Mutations in a nanobody designed against a Klebsiella transcriptional regulator

The target is a helix-turn-helix transcriptional regulator from Klebsiella.

Target sequence: MNIKPSGELGKKLKSIRVSEGISQSVLSDLTGISISTIKKYESGIIEPGGVTLRRFTTHQSFKKYTLWLMSDETSEAAGQVAPRLNFDEGDTNEH

Starting nanobody, numbered sequentially along the chain, as is the target: DVQLVESGGGLVHPGGSLRLSCAASGRTSYINYMGWFRQAPGKDREFVAAIRWKSGRTYYADSVQGRFTISRDNDKNSVYLQMNSLKPEDTAVYYCAAKVGLNYFRLSSNYLYWGRGTQVTVSS

The two are predicted to dock like this:
Amino acid sequence: MNIKPSGELGKKLKSIRVSEGISQSVLSDLTGISISTIKKYESGIIEPGGVTLRRFTTHQSFKKYTLWLMSDETSEAAGQVAPRLNFDEGDTNEH
Amino acid sequence: DVQLVESGGGLVHPGGSLRLSCAASGRTSYINYMGWFRQAPGKDREFVAAIRWKSGRTYYADSVQGRFTISRDNDKNSVYLQMNSLKPEDTAVYYCAAKVGLNYFRLSSNYLYWGRGTQVTVSS
Repeated sequence: MNIKPSGELGKKLKSIRVSEGISQSVLSDLTGISISTIKKYESGIIEPGGVTLRRFTTHQSFKKYTLWLMSDETSEAAGQVAPRLNFDEGDTNEH
Repeated sequence: DVQLVESGGGLVHPGGSLRLSCAASGRTSYINYMGWFRQAPGKDREFVAAIRWKSGRTYYADSVQGRFTISRDNDKNSVYLQMNSLKPEDTAVYYCAAKVGLNYFRLSSNYLYWGRGTQVTVSS
């Protein structure tokens, strides 16, 4: 059991959300996680647990970030990528 | 939650034109991209075109650039695909799709909402 809240996973979840250009409200609707819980994750007050992480890693909109979220790695061959800030001016991150 | 309904498919001779329509309903305020994908028998679903909802900027697969035009009507939450100079290799089921997030809009796996598809057949 890890009791220390590092905030690292919450920061990564926030990076995913911000890179996709969606609000906490939209994220709540997509994932079923309450806005108040999302705020707590993103501020580092609580650490996301396995159920939360599974909701992200199995969600069609976010599963492409699974490897990065859990291990800071990417794999082009597996379609696994990191979030990016350049999302609409000629972004060509596709395969 | 978001429903997409395509129309306008059909049979056309090579060199002909068709215009596909896609009406979106439901929680459409969340949508950042709408696009068109197509799937020919025995092939993977492939990107055709997308439009960024707020800016109106358009993107096309190389195979359709210059022949197809995607457009939108924000008031009706609708997108259109004008297909000109059609070729037999354009024969496929065409799907309207909508994406919530901004990233990787050419990948079909990143679109959350899909229509049922409309058949386009280009044949003599």

All structures here are computer models, and every effect on binding is predicted from them rather than measured.

1. The first variant combines N32Y in CDR1 with L102R and Y104T in CDR3, and is predicted to bind more tightly than the starting design. The pose shifts. Arg102 keeps leucine's contacts and adds backbone pairing with target Gly21. Tyr104 lay against target Lys64, Val81 and Arg84, whereas Thr104 pairs backbones with Asn86 and hydrogen-bonds to Asp88 in the target's acidic tail. Tyr32 finds no steady partner, and binder Lys99 loses its salt bridge to target Glu20. The new backbone bonds may outweigh that loss, though no single mutation can be credited. This becomes the working design.

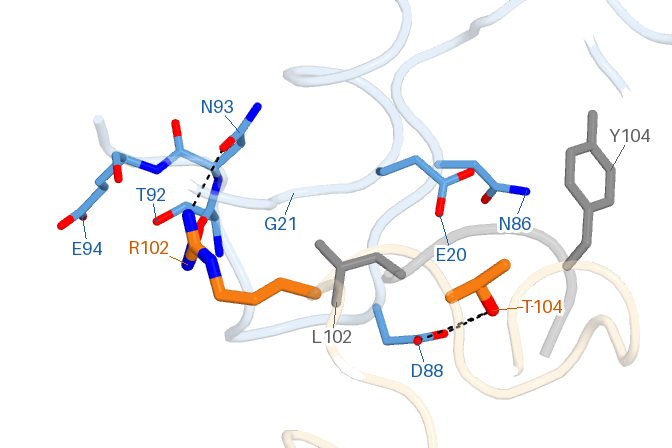
L102R and Y104T near target Glu20, Gly21, Asn86 and Asp88, with old side chains gray, new ones orange and target residues blue. Dashes in these pictures mark polar contacts in a single prediction; a bond that most other predictions lack is treated as absent in the text.

2. With Y30I and Y33R in CDR1 and G101M in CDR3, computed binding goes down sharply, and the variant is dropped. No reliable pose emerges. Isoleucine cannot make Tyr30's hydrogen bond to target Asp29, Tyr33 had no steady contact to lose, and methionine adds bulk where Gly101 skimmed target Glu20, Gly21 and Ile22. The individual effects cannot be separated.

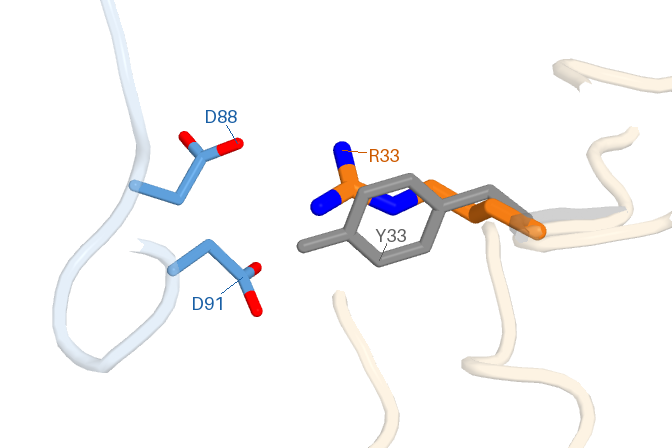
Y33R near target Asp88 and Asp91, with the variant laid onto the earlier design's pose.

3. The CDR3 mutation F105A raises computed binding. Alanine gives up the ring's contact with target Asp88 but keeps the backbone hydrogen bond to it. Meanwhile, binder Tyr33 gains a hydrogen bond to Asp88, and Arg52 and Arg57 bond to the backbone of target Gly90 and Glu89, respectively. Removing a bulky hydrophobic group probably lets the acidic tail settle against CDR1 and CDR2. Ala105 joins the working design.

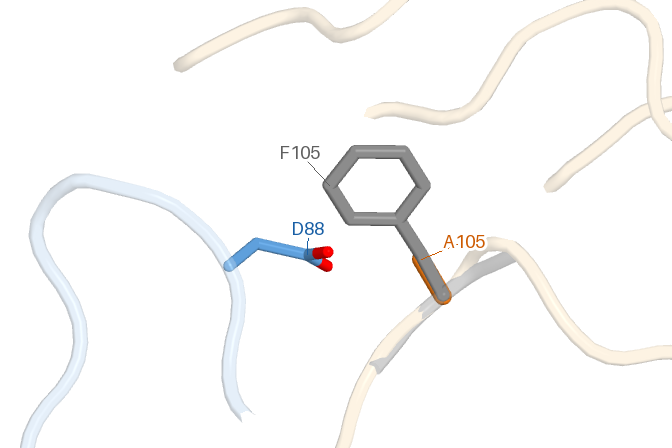
F105A beside target Asp88.

4. Restoring leucine with R102L gives a variant predicted to bind much more weakly. Leucine preserves the backbone pairing with target Glu20 and Gly21 and the contact with Phe87, but lacks arginine's side-chain hydrogen bonds to Gly21, Thr92 and His95. Binder Tyr32, which by now bonds to target Asp91, loses that partner, and Tyr33 loses Asp88, although Tyr59 gains a bond to Asp91. A long, positive side chain seems to help hold the tail in place, and Arg102 stays.

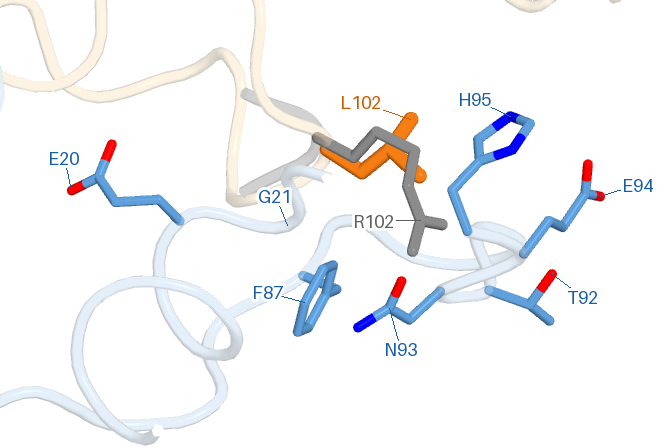
R102L among target Glu20, Gly21, Phe87, Thr92 and His95.

5. Y30V leaves computed binding essentially unchanged. Tyr30 rests against target Asp29 and hydrogen-bonds to it, while valine makes no lasting contact. The tyrosine's interaction therefore appears to contribute little, perhaps because water serves the carboxylate equally well. The working design remains as it was.

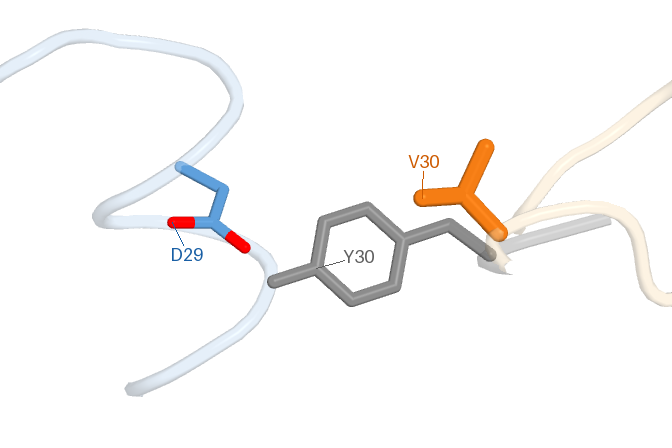
Y30V beside target Asp29.

6. R52K, in CDR2, is predicted to bind about as well as the working design. Lysine lies less closely against target Asp91, but reproduces both the salt bridge to it and the hydrogen bond to the Gly90 backbone. Either positive group seems adequate here, and with nothing gained, Arg52 is kept.

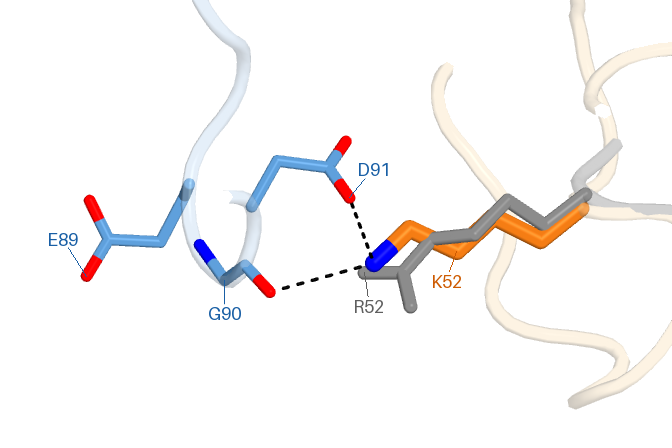
R52K near target Glu89, Gly90 and Asp91.

7. Exchanging isomers in CDR3 with L107I makes no appreciable difference to computed binding. Both side chains only graze target Asn86, so moving the branch point has little to improve or disturb. The mutation is not carried forward.

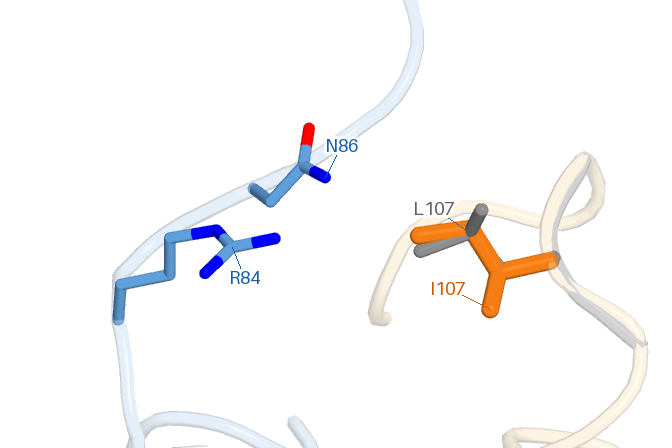
L107I near target Arg84 and Asn86.

8. Y30R and Y33K together give a variant predicted to bind more tightly. At position 30, a hydrogen bond to target Asp29 becomes a salt bridge, and the same happens at position 33 with target Asp88 and Asp91. Binder Arg102 loses its side-chain bond to the target's Gly21 backbone. Matching these carboxylates with positive charges plausibly explains the gain, although the share of each mutation is unknown. Both enter the working design.

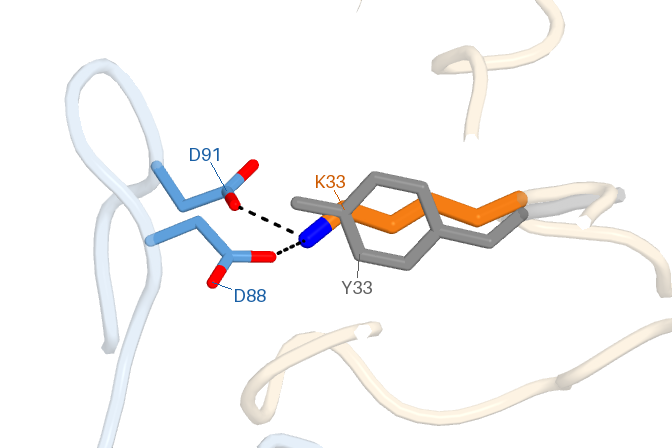
Y33K with target Asp88 and Asp91.

9. Y59E in CDR2, combined with S109D and L112I in CDR3, lowers computed binding steeply. The variant cannot be placed on the target with confidence and is set aside. Tyr59 had lain against target Asp88 and bonded to Asp91 and the Glu89 backbone, so glutamate there would face like charges. Ser109 had made a backbone hydrogen bond with target Lys64, and Leu112 had touched His59 and Gln60. Repulsion is a reasonable suspect, but any of the mutations could contribute.

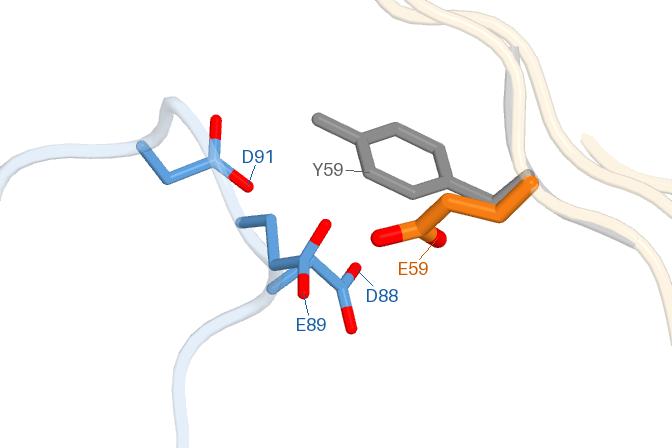
Y59E near target Asp88, Glu89 and Asp91, with the variant laid onto the earlier design's pose.

10. Computed binding goes down when R102G removes the side chain altogether. The backbone still pairs with target Glu20 and Gly21, but the contacts with Phe87, Thr92 and His95 disappear. Binder Tyr32 and Arg52 also lose hydrogen bonds to target Asp91 and Gly90, and a new bond from Asn103 to target Ser19 apparently does not compensate. This again suggests that the side chain steadies the tail, and arginine is retained.

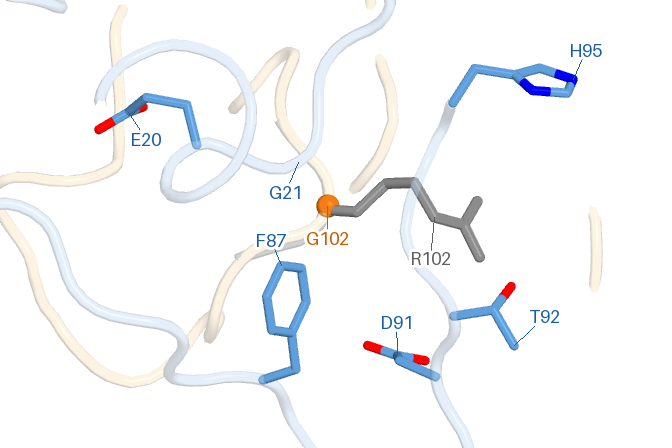
R102G near target Glu20, Gly21, Phe87, Thr92 and His95.

11. A variant carrying only G101Q is predicted to bind far more weakly, and it yields no dependable pose. Gly101 makes only glancing contact with target Glu20, Gly21 and Ile22, but it directly precedes the CDR3 residues that pair with the target's backbone. There may be no room for a side chain, or the loop may need a conformation that glycine adopts most easily. Gly101 stays.

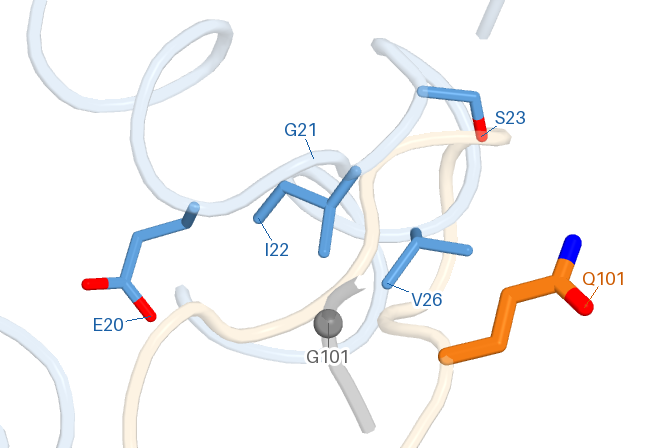
G101Q near target Glu20, Gly21 and Ile22, with the variant laid onto the earlier design's pose.

12. The reversion T104Y brings a large fall in computed binding and is rejected. Tyrosine keeps the backbone pairing with target Asn86, but merely leans on Asp88, to which threonine donated a hydrogen bond. Binder Tyr59 loses its bond to the target's Glu89 backbone, while Arg102 regains one to Gly21. A small hydroxyl-bearing side chain seems to suit Asp88 better than a large ring, which may also nudge the tail aside.

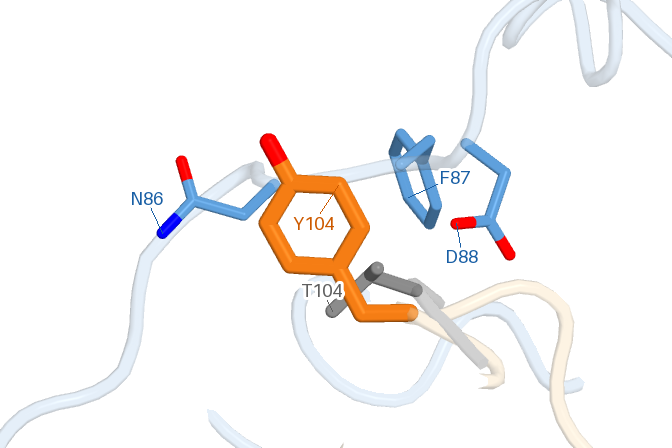
T104Y beside target Asn86, Phe87 and Asp88.

13. R102Q paired with T104L is predicted to bind much more weakly. The nanobody moves to a different pose, in which Gln102 only brushes target Trp68 and Asp72, and Leu104 lies against Phe87. Neither position keeps its backbone pairing, and binder Arg57 loses its salt bridge to target Glu89. Removing the charge and the hydroxyl together may leave CDR3 poorly anchored. Neither mutation is kept.

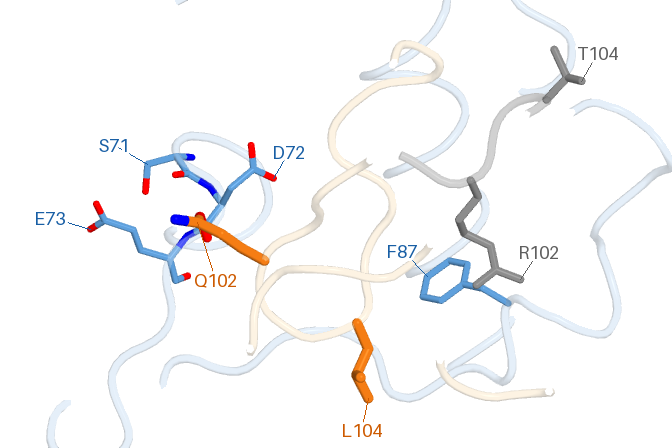
R102Q and T104L near target Ser71, Asp72, Glu73 and Phe87, with the old binder laid onto the new pose.

14. With L112F, late in CDR3, computed binding drops markedly. Leucine sits against target His59 and Gln60, whereas phenylalanine contacts Leu30 and Ser61 instead. The larger, rigid ring may fit this spot poorly, but the changed contacts do not readily explain so large a loss. The working design keeps Leu112.

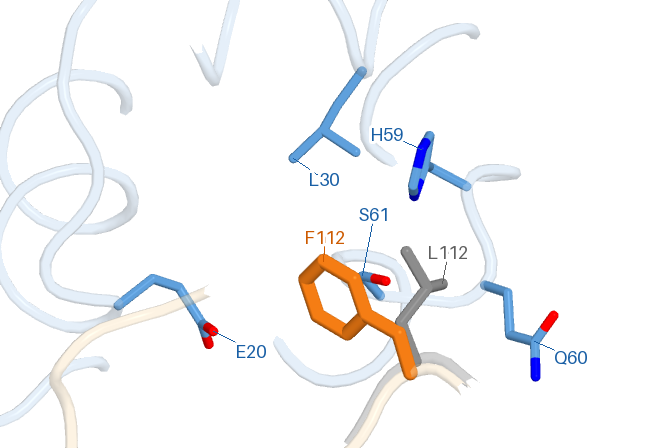
L112F among target Leu30, His59, Gln60 and Ser61.

15. R102V is predicted to weaken binding. Valine maintains the backbone pairing with target Glu20 and Gly21 and still touches Phe87, but does not reach Thr92 or His95. Binder Asn103 also loses its side-chain hydrogen bond to Glu20. As with leucine, hydrophobic contact appears to be no substitute for length and charge, although the contacts do not show why leucine cost more in its earlier setting. Valine is not adopted.

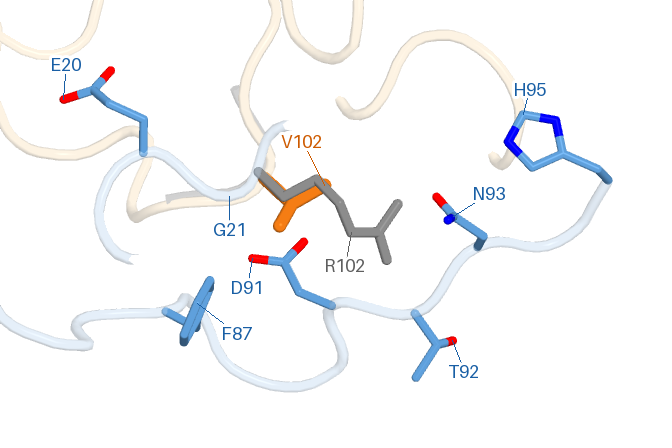
R102V near target Glu20, Gly21, Phe87, Thr92 and His95.

16. Under R102K, computed binding holds roughly steady. Lysine makes much the same contacts as valine, with target Glu20, Gly21 and Phe87, and likewise misses Thr92 and His95. Those last interactions therefore seem dispensable. What lysine shares with arginine is a long, positively charged side chain near an acidic tail, and this is the likelier requirement. Arg102 remains in the working design.

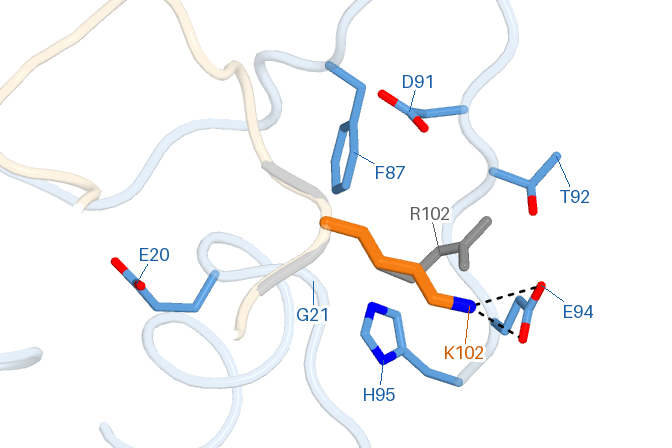
R102K near target Glu20, Gly21, Phe87, Asp91 and Glu94.

17. The CDR3 mutations R102F, N103R and R106G together send computed binding far down, and no trustworthy pose is found. Phenylalanine removes the charge at 102, and arginine replaces the compact Asn103, which bonded to target Glu20 through both backbone and side chain. Arg106 scarcely met target Asp88, though glycine could loosen the loop. The cause cannot be assigned to one mutation, and the variant is discarded.

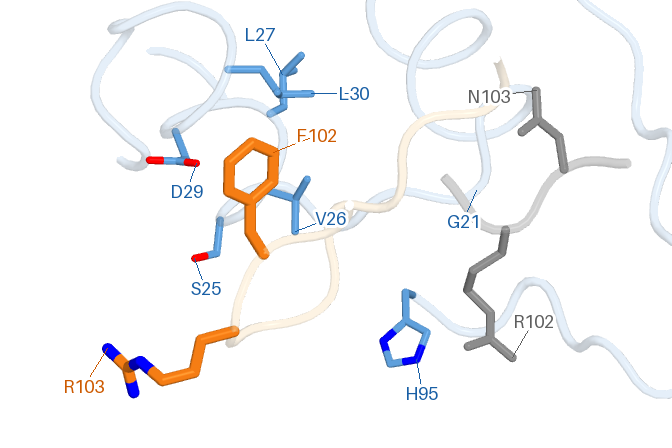
R102F and N103R near target Gly21, Val26, Asp29 and Leu30, with the variant laid onto the earlier design's pose.

18. A variant with R30Y, R52N and A105P, one in each CDR, is predicted to bind much more weakly. Tyr30 trades the salt bridge to target Asp29 for a hydrogen bond and contact with Leu30. Asn52 hardly reaches target Asp91 and loses the bond to Gly90. Pro105, which has no backbone NH to donate, loses the hydrogen bond to target Asp88, and binder Tyr59 lets go of Glu89. Each mutation removes a polar interaction that could matter, and none is carried forward.

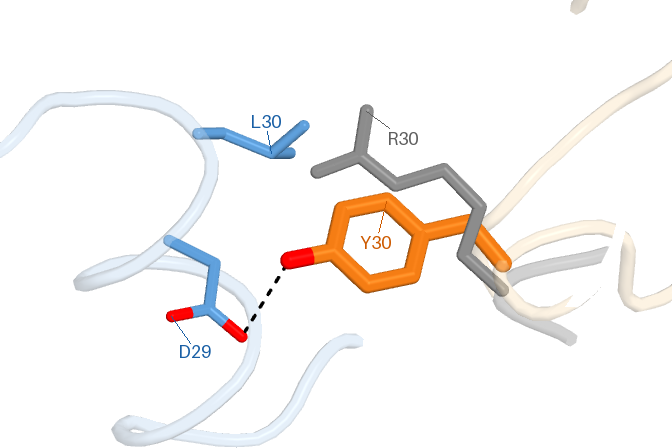
R30Y beside target Asp29 and Leu30.

The best design overall is variant 8, which carries Y30R, N32Y, Y33K, L102R, Y104T and F105A. Its interface is modelled with confidence, and it is predicted to bind much more tightly than the starting nanobody.

Final sequence: DVQLVESGGGLVHPGGSLRLSCAASGRTSRIYKMGWFRQAPGKDREFVAAIRWKSGRTYYADSVQGRFTISRDNDKNSVYLQMNSLKPEDTAVYYCAAKVGRNTARLSSNYLYWGRGTQVTVSS

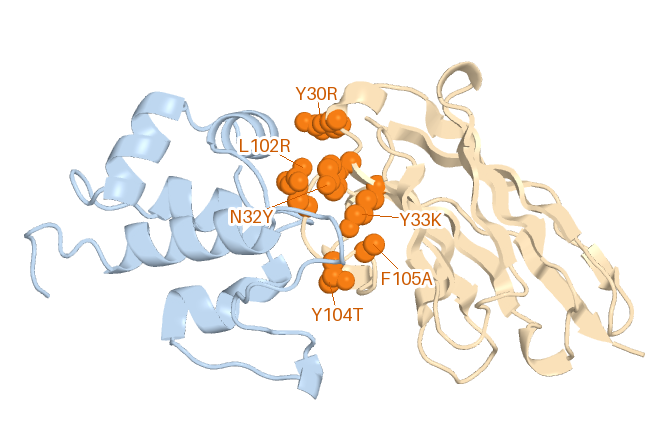
The whole final complex, with the target pale blue, the binder pale orange and the side chains that differ from the start as orange spheres.

The predictions favor a binder that pairs its CDR3 backbone with the target and surrounds the acidic tail with positive charges and hydrogen-bond donors. Binder positions 102 to 105 carry the backbone bonds, to target Glu20, Gly21, Asn86 and Asp88. Their preferred setting is glycine at 101, arginine or lysine at 102, the small polar threonine at 104 and alanine at 105, with the original Asn103 bonding to Glu20.

Around target Asp88, Glu89 and Asp91, the favored arrangement has Lys33, Arg57 and either arginine or lysine at 52 forming salt bridges, supported by hydrogen bonds from Tyr32 and Tyr59. Elsewhere, binder Arg27 and Arg30 meet target Asp29, Ser109 and Asn110 bond to Lys64, and Leu112 fits against His59 and Gln60. Position 107 lies at the margin and accepts leucine or isoleucine.

The models argue against glutamine at 101, glycine or aliphatic residues at 102, and aromatic rings at 104, 105 or 112. Acidic side chains facing the tail, a neutral residue at 52 and proline at 105 also look unfavorable, though these appear only in combination with other mutations.